The starting design is a 94-residue minibinder that lays its second and third helices against a mostly helical face of a carrier domain-containing protein from Streptomyces. Everything here is computational: both structures and outcomes come from prediction, not from an assay.

Target sequence: MSDHTAAPAPTALAEVISRVTDVPAGQLTGDTRFDALGHWNSFAALRLLTAVEEHYGIKLDLRTYLGTETVGGLAGLIGAAPGGQRR

Starting design: SAEIRRALRKEIRRTLRKARKTVDEIVDENDPNEVKMARDIYRTIRFLRGMLPDLSEDDLELLLAPLEDGLKNLKKKKAKKRAEKGGKGKKKNN

Computed backbone of the complex, before any changes:
């Protein structure tokens, strides 16, 4: 079937965020702000960093990560990271 | 510098240890959601400890504020739970 729908965030990232935040992955879009999620706090940010680096096998720039406000922004960081998304 | 990185790692490990102890003191083992959250926090502490040797001085400094905030929030939760347990209802010799 055609998949003409542009996905706002990678499915894998949505699942990782869902595991950390308990927000269903289907409710996450690129515009979703982390601080709008019910369990978002200082440890939540560090928990997500841990899960992302572990899942993708990458290392994110910590200053840039901590300043990232949306799911779409994080997806962009992951795609730009050395050793991250391969073409 | 190596001296500064060593001091920062030591401080971060101390903060993580305090966070672990605070979670141990407040987790309600009869509440599955709290047990799940505690396990997730322990996993995160373990992962952060494992990455400390590889972090730059700048990265180590960036972790200080989030970790201190996290510990502060855990201590607030502990104080709230203690107030609820030792509240006026229990002093009435029920």
């Amino acid at each position: 079937m055609s998949d003409h729908t542009a996905a706002p965030a990678p499915t894998a990232l949505a699942e990782v965020i869902s595991r950390v935040t308990d927000v269903p992955a289907g409710q996450l879009t690129g515009d979703t702000r982390f601080d709008a999620l019910g369990h978002w706090n200082s440890f939540a940010a560090l928990r997500l960093l841990t899960a992302v680096e572990e899942h993708y096998g990458i290392k994110l720039d910590l200053r840039t990560y901590l300043g990232t406000e949306t799911v779409g922004g994080l997806a962009g960081l992951i795609g730009a990271a050395p050793g991250g998304q391969r073409r | 510098s190596a001296e500064i990185r060593r001091a920062l790692r030591k401080e971060i490990r101390r903060t993580l240890r305090k966070a672990r102890k605070t979670v141990d003191e407040i987790v309600d083992e009869n509440d599955p959601n709290e047990v799940k959250m505690a396990r997730d926090i322990y996993r995160t502490i373990r992962f952060l400890r494992g990455m400390l040797p590889d972090l730059s001085e700048d990265d180590l400094e960036l972790l200080l504020a989030p970790l201190e905030d996290g510990l502060k929030n855990l201590k607030k939760k502990k104080a709230k739970k203690r107030a609820e347990k030792g509240g006026k209802g229990k002093k009435k010799n029920n």

On the binder's helix 2, D40 forms a salt bridge with target R47, T44 and L48 rest against target L46, and F47 lies across target T50 and E53. On helix 3, D59, L62 and L63 meet the target around its own L62 and R63, while P66, L67 and L74 cover the hydrophobic patch formed by target F43 and L46. Each variant is built on the best design so far, the incumbent, and compared with it. Substitutions always refer to the binder.

## L67F/L71F

Does L67F/L71F sacrifice binding strength? Yes, predicted strength falls sharply. Binder L67 sits against target F43 and L46, while L71 only grazes that F43. With two phenylalanines, the binder can no longer be placed reliably on the target. The rings may be too bulky for this patch, though neither can be blamed individually.

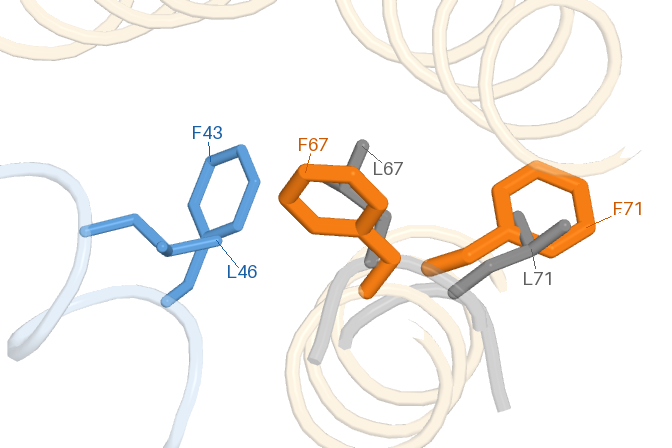
L67F/L71F beside target F43 and L46, with old side chains in gray, new ones in orange and target residues in blue. The close-ups each come from a single predicted structure, whose polar contacts are dashed; only those that persist from model to model count as bonds in the text.

## L62E/L63Q

What is the impact of L62E/L63Q? Predicted binding strength decreases greatly. Binder L62 leans on target R63, and binder L63 on target L62. The variant has no dependable docked position, probably because polar side chains are poor replacements for leucines that bury hydrocarbon surface, even with an arginine nearby.

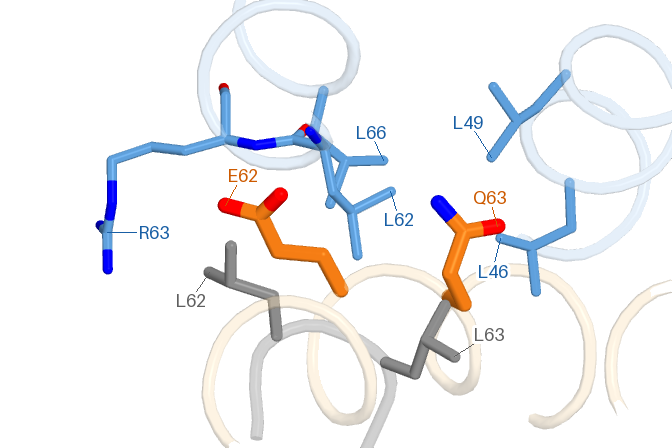
L62E/L63Q laid onto the earlier design's pose, near target L46, L49, L62, R63 and L66.

## T44K/G70A

In what direction, if any, does T44K/G70A move binding? Steeply downward, in the prediction. Binder T44 is tucked against target L46 and R47, and binder G70 skims target S42 and F43. After the change, the binder's placement is uncertain. A long, positive lysine could crowd the interface and repel target R47, but the added methyl at position 70 may also contribute.

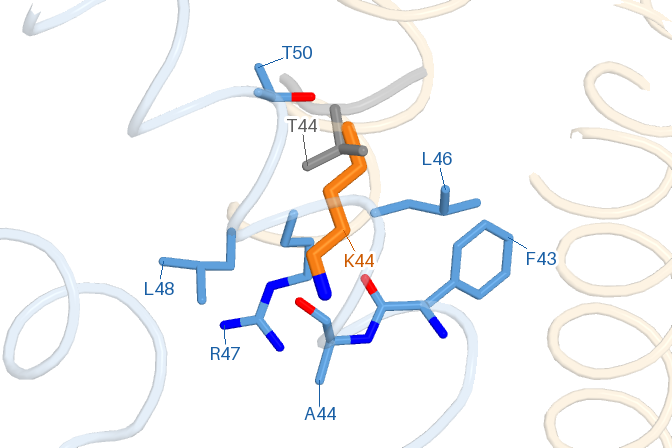
T44K laid onto the earlier design's pose, among target residues including F43, L46, R47 and T50.

## M51S

Does M51S cost binding strength? No, predicted strength is about the same. Neither methionine nor serine keeps a steady hold on the target here, which may explain the indifference. Binder F47 picks up a contact with target E54, but the starting design remains the incumbent.

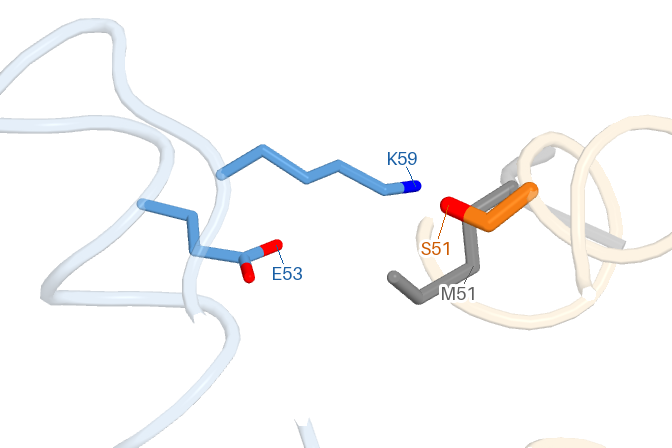
M51S with target E53 and K59.

## D40S

How does D40S affect binding strength? Predicted strength increases. The aspartate's salt bridge to target R47 gives way to a hydrogen bond from serine, and binder D69 gains a hydrogen bond to target S42. A charged group is costly to strip of water, so a salt bridge need not beat a neutral hydrogen bond, and that may be the case here. D40S is carried forward.

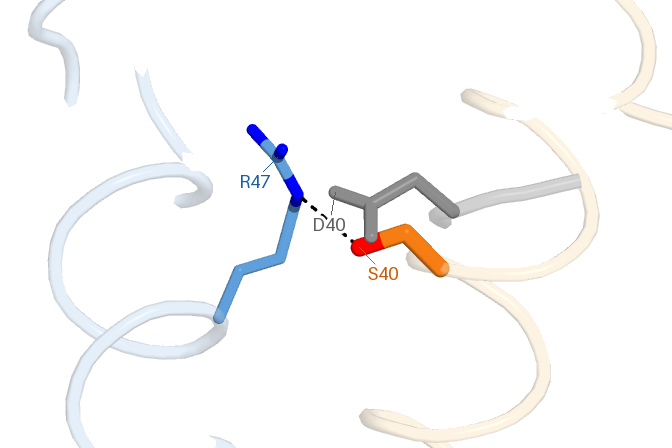
D40S beside target R47.

## M37V

Which way, if at all, does M37V move binding? Downward, as computed. Binder M37 reaches target R47, whereas valine makes no lasting contact, and binder R43 also stops packing against target E54. The short, branched valine apparently cannot span the gap that methionine crosses to lie along the arginine.

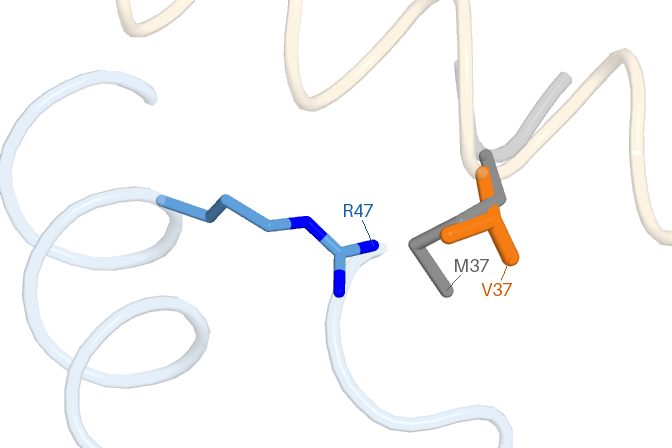
M37V beside target R47.

## K36R

Does K36R give up binding strength? No, modelled strength is essentially preserved. Binder K36 has no consistent partner on the target, and arginine merely brushes target D22. The swap keeps a positive charge at the edge of the interface and seems to add little, so it is set aside.

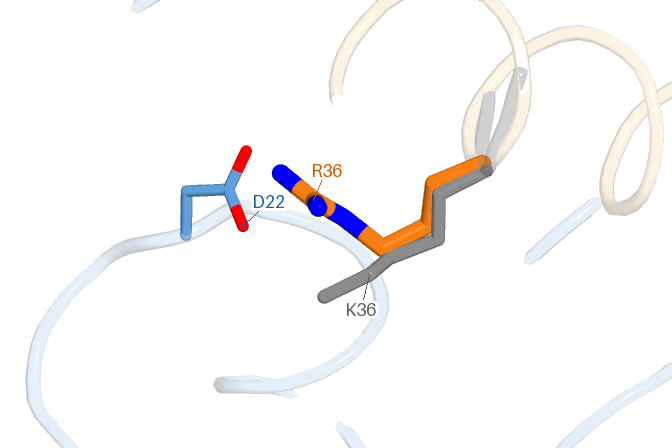
K36R near target D22.

## P66V

What does P66V do to binding strength? It raises it, according to the prediction. Valine touches target S42 and L46 just as proline does, but the surroundings shift. Binder A19, on helix 1, and T44 now meet target F43. Less favorably, binder L63 leaves target L62, and binder D59 approaches the like-charged target D61. Proline lacks the backbone NH that helices use for hydrogen bonding, so replacing it may let helix 3 seat better. The incumbent is now D40S/P66V.

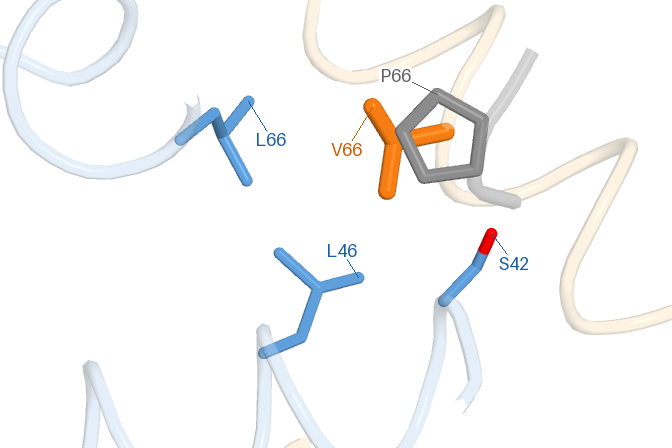
P66V with target S42, L46 and L66.

## L67Y

In what direction does L67Y push binding? Far downward, by prediction. Binder L67 nestles against target F43 and L46, and with tyrosine there, no convincing complex emerges. This substitution stands alone and echoes L67F/L71F, suggesting that the site fits leucine but has little room for an aromatic ring.

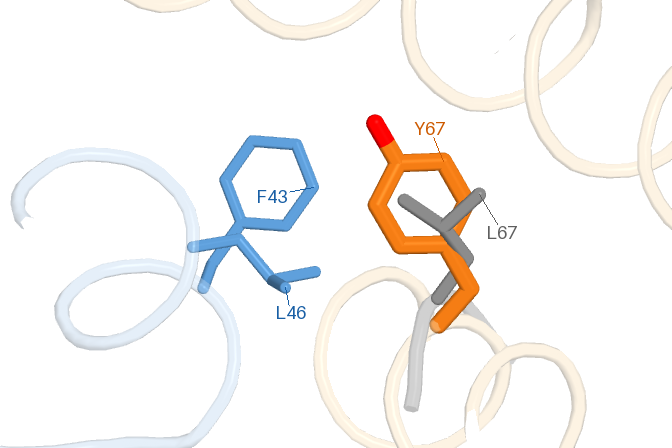
L67Y beside target F43 and L46.

## I41L/L62E

Does I41L/L62E sacrifice binding strength? Yes, the predicted loss is large. Binder position 41 touches target F43 with either side chain, although binder T44 loses its contact there. Binder L62 spans target L62, R63 and L66, while glutamate retains only L66. Charge on this largely hydrophobic patch is a plausible cause, consistent with L62E/L63Q, but neither variant isolates it.

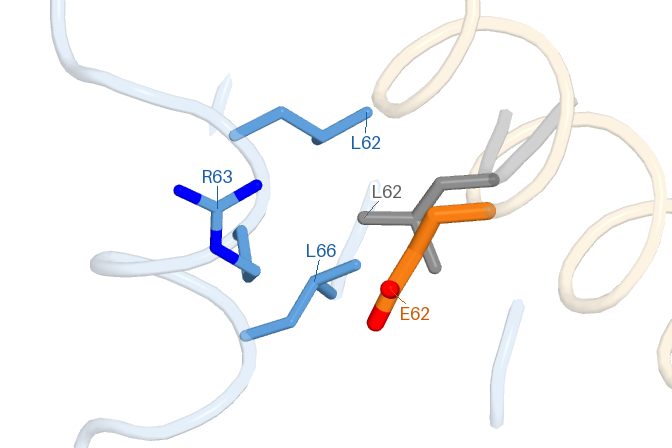
L62E with target L62, R63 and L66.

## S40Y

What is the impact of S40Y? Computed binding strength drops heavily. Serine's hydrogen bond to target R47 is replaced by glancing contacts with target R19, V20 and R47, and binder T44 comes away from target F43. The big, rigid ring may prop the interface apart without finding a snug site of its own.

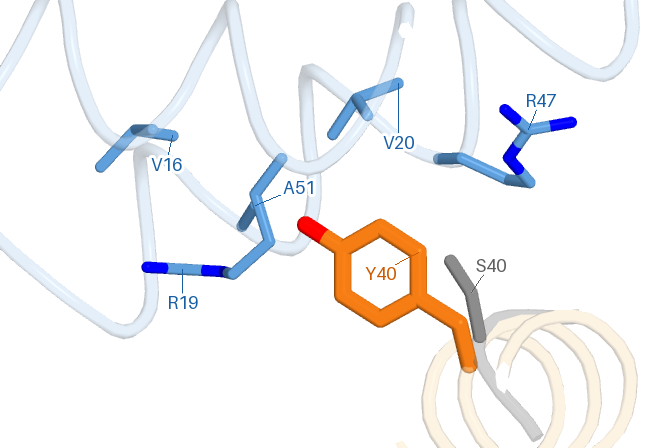
S40Y among target V16, R19, V20, R47 and A51.

## F47S

Which way, if any, does F47S move binding? Predicted binding stays roughly put. Binder F47 covers target T50, E53 and E54, while serine reaches only T50. Binder T44 gains a hydrogen bond to that same threonine, which may compensate, or the ring may simply contribute little on such a polar surface. The incumbent is unchanged.

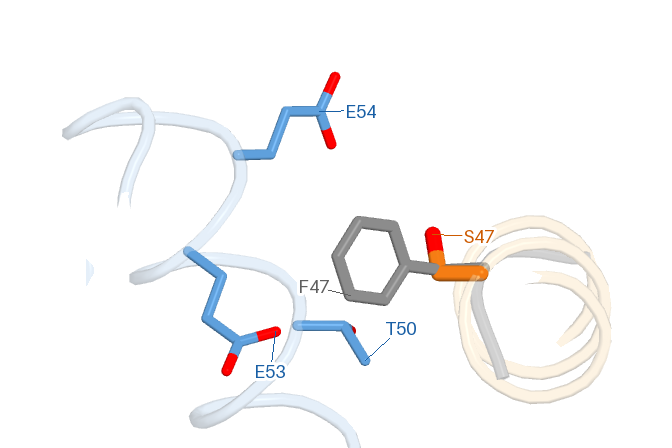
F47S with target T50, E53 and E54.

## L63P

Does L63P cost binding strength? Yes, a severe loss is predicted. In the incumbent, binder L63 presses against target L46; the proline variant has no trustworthy bound arrangement. Proline likely both removes the leucine's packing and distorts helix 3, which carries much of the binder's hydrophobic face.

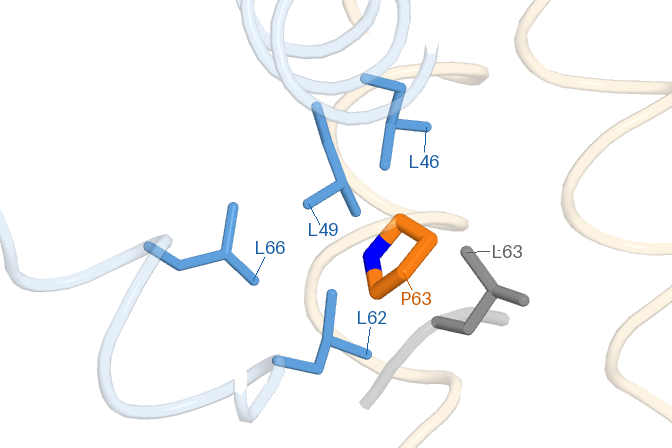
L63P laid onto the earlier design's pose, near target L46, L49, L62 and L66.

## F47R

How does F47R affect binding strength? Modelled strength is largely unaffected. Arginine keeps the phenylalanine's contacts with target T50 and E54 but loses E53, and binder L48 now touches target T50. A positive charge looks attractive next to two glutamates, yet no salt bridge appears, and the substitution is not kept.

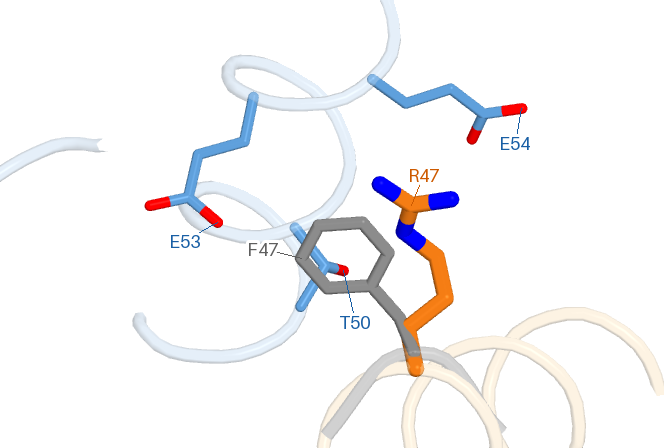
F47R with target T50, E53 and E54.

## K36R/F47H

In what direction, if any, does K36R/F47H move binding? Upward, in the prediction. Histidine gives up the phenylalanine's contact with target E54, stays against target T50 and E53, and adds a hydrogen bond to E53. Binder K36, which in this incumbent forms a salt bridge with target D22, becomes an arginine with no steady partner.

A ring that can also hydrogen-bond plausibly suits this polar patch, and K36R alone makes little difference in the design lacking P66V. Still, F47H is not tested alone, so the gain belongs to the pair. Both join the incumbent.

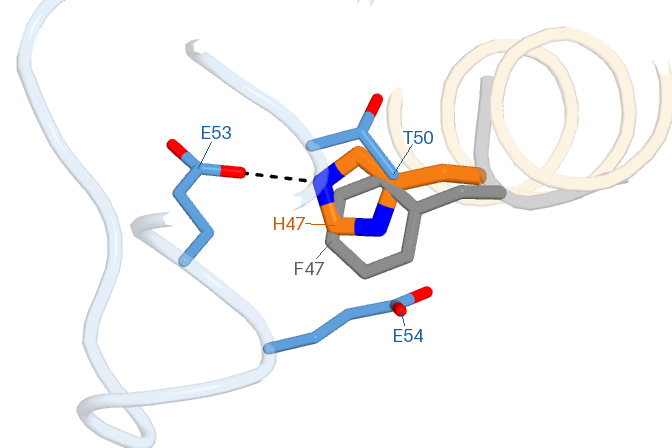
F47H with target T50, E53 and E54.

## M51K

Does M51K sacrifice binding strength? No, predicted strength holds about level. Binder M51 now rests on target L49, and lysine exchanges that contact for a salt bridge with target E53. The two interactions may be worth about the same, or, given M51S, neither may be worth much. Methionine stays.

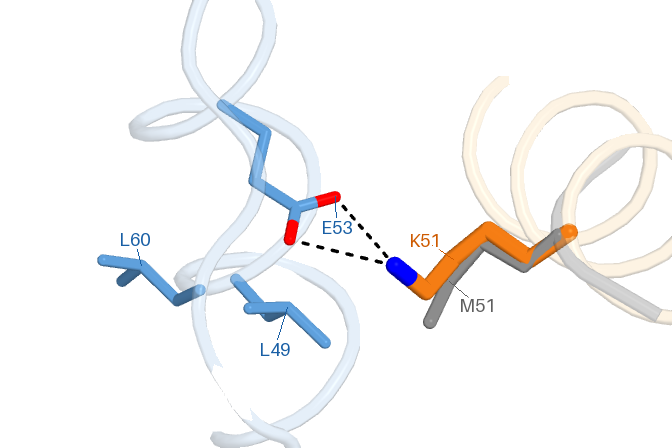
M51K with target L49, E53 and L60.

## S40K

What does S40K do to binding strength? Very little, as computed. Serine touches and hydrogen-bonds to target R47, whereas lysine bonds to the backbone of target R19, and binder A19 loses touch with target F43. Unlike tyrosine, a flexible lysine can presumably bend toward another partner, so size alone does not seem to govern this position. The incumbent keeps serine.

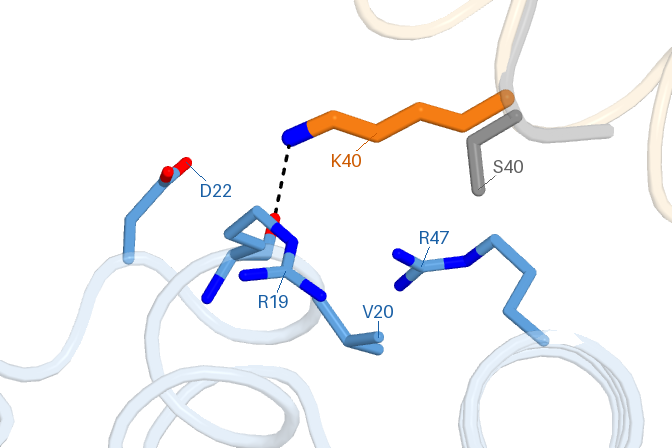
S40K among target R19, V20, D22 and R47.

## H47Q/L71D

Which way does H47Q/L71D move binding, if at all? Predicted binding goes down. Glutamine stays on target T50 and hydrogen-bonds to its backbone, but loses the histidine's hold on target E53. Binder T44 and L48 gain interactions with target T50, while binder A19 leaves target F43. Binder position 71 has no stable target contact before or after, though aspartate, a poor helix former, could unsettle helix 3. Either substitution might be responsible, and neither is kept.

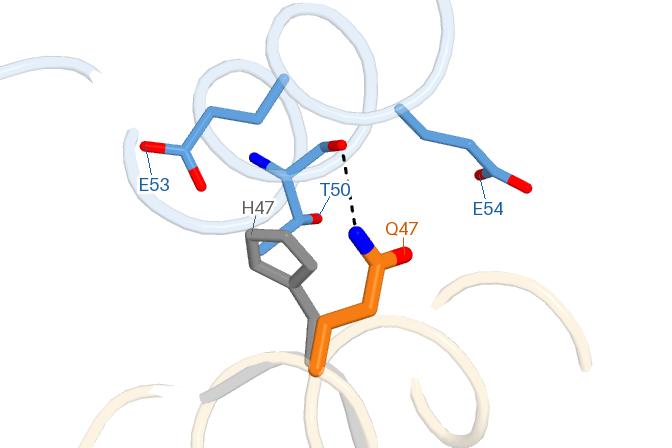
H47Q with target T50, E53 and E54.

## The best design and what the target wants

The best design of the series carries K36R/D40S/F47H/P66V. It is predicted to bind far better than the start, with a confidently modelled interface.

Final design: SAEIRRALRKEIRRTLRKARKTVDEIVDENDPNEVRMARSIYRTIRHLRGMLPDLSEDDLELLLAVLEDGLKNLKKKKAKKRAEKGGKGKKKNN

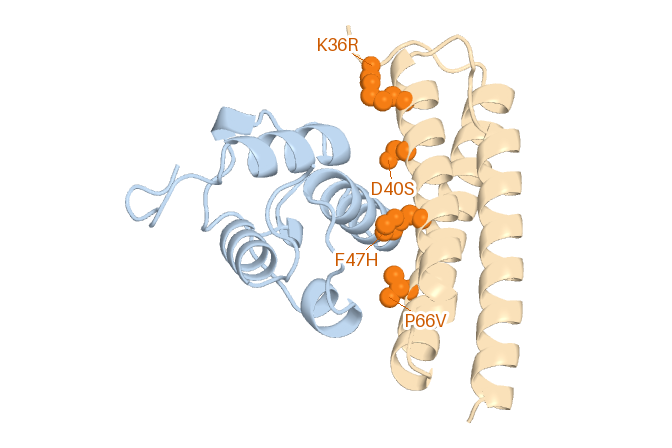
The whole final complex, with the target in pale blue, the binder in pale orange and the side chains that differ from the start as orange spheres.

The predictions favor a close-fitting, mostly aliphatic cover over target F43 and L46, supplied by binder A19, I41, T44, L48, L63, V66, L67 and L74. Leucine is strongly preferred to tyrosine at 67 and to proline at 63, and valine beats proline at 66. Binder L62 extends this cover onto target L62, R63 and L66.

Around that core, they favor reach and hydrogen bonding. Target R47 is best served by a long methionine at binder position 37 and a serine at 40, although lysine at 40 does about as well by bonding elsewhere. Binder D69 hydrogen-bonds to target S42, and binder R43 and D54 form salt bridges with target E54 and K59, though none of these three is varied. Binder positions 47 and 51 are tolerant, with the best design pairing R36 with a histidine at 47 that bonds to target E53.

On the binder, the predictions argue against proline within the contact stretch of helix 3, aromatic bulk at 40 or 67, and a short, branched side chain at 37. Charge at 44 or 62 also looks risky, although that evidence comes only from paired substitutions. A salt bridge at the rim is no guarantee of better predicted binding, so preserving the hydrophobic fit comes first.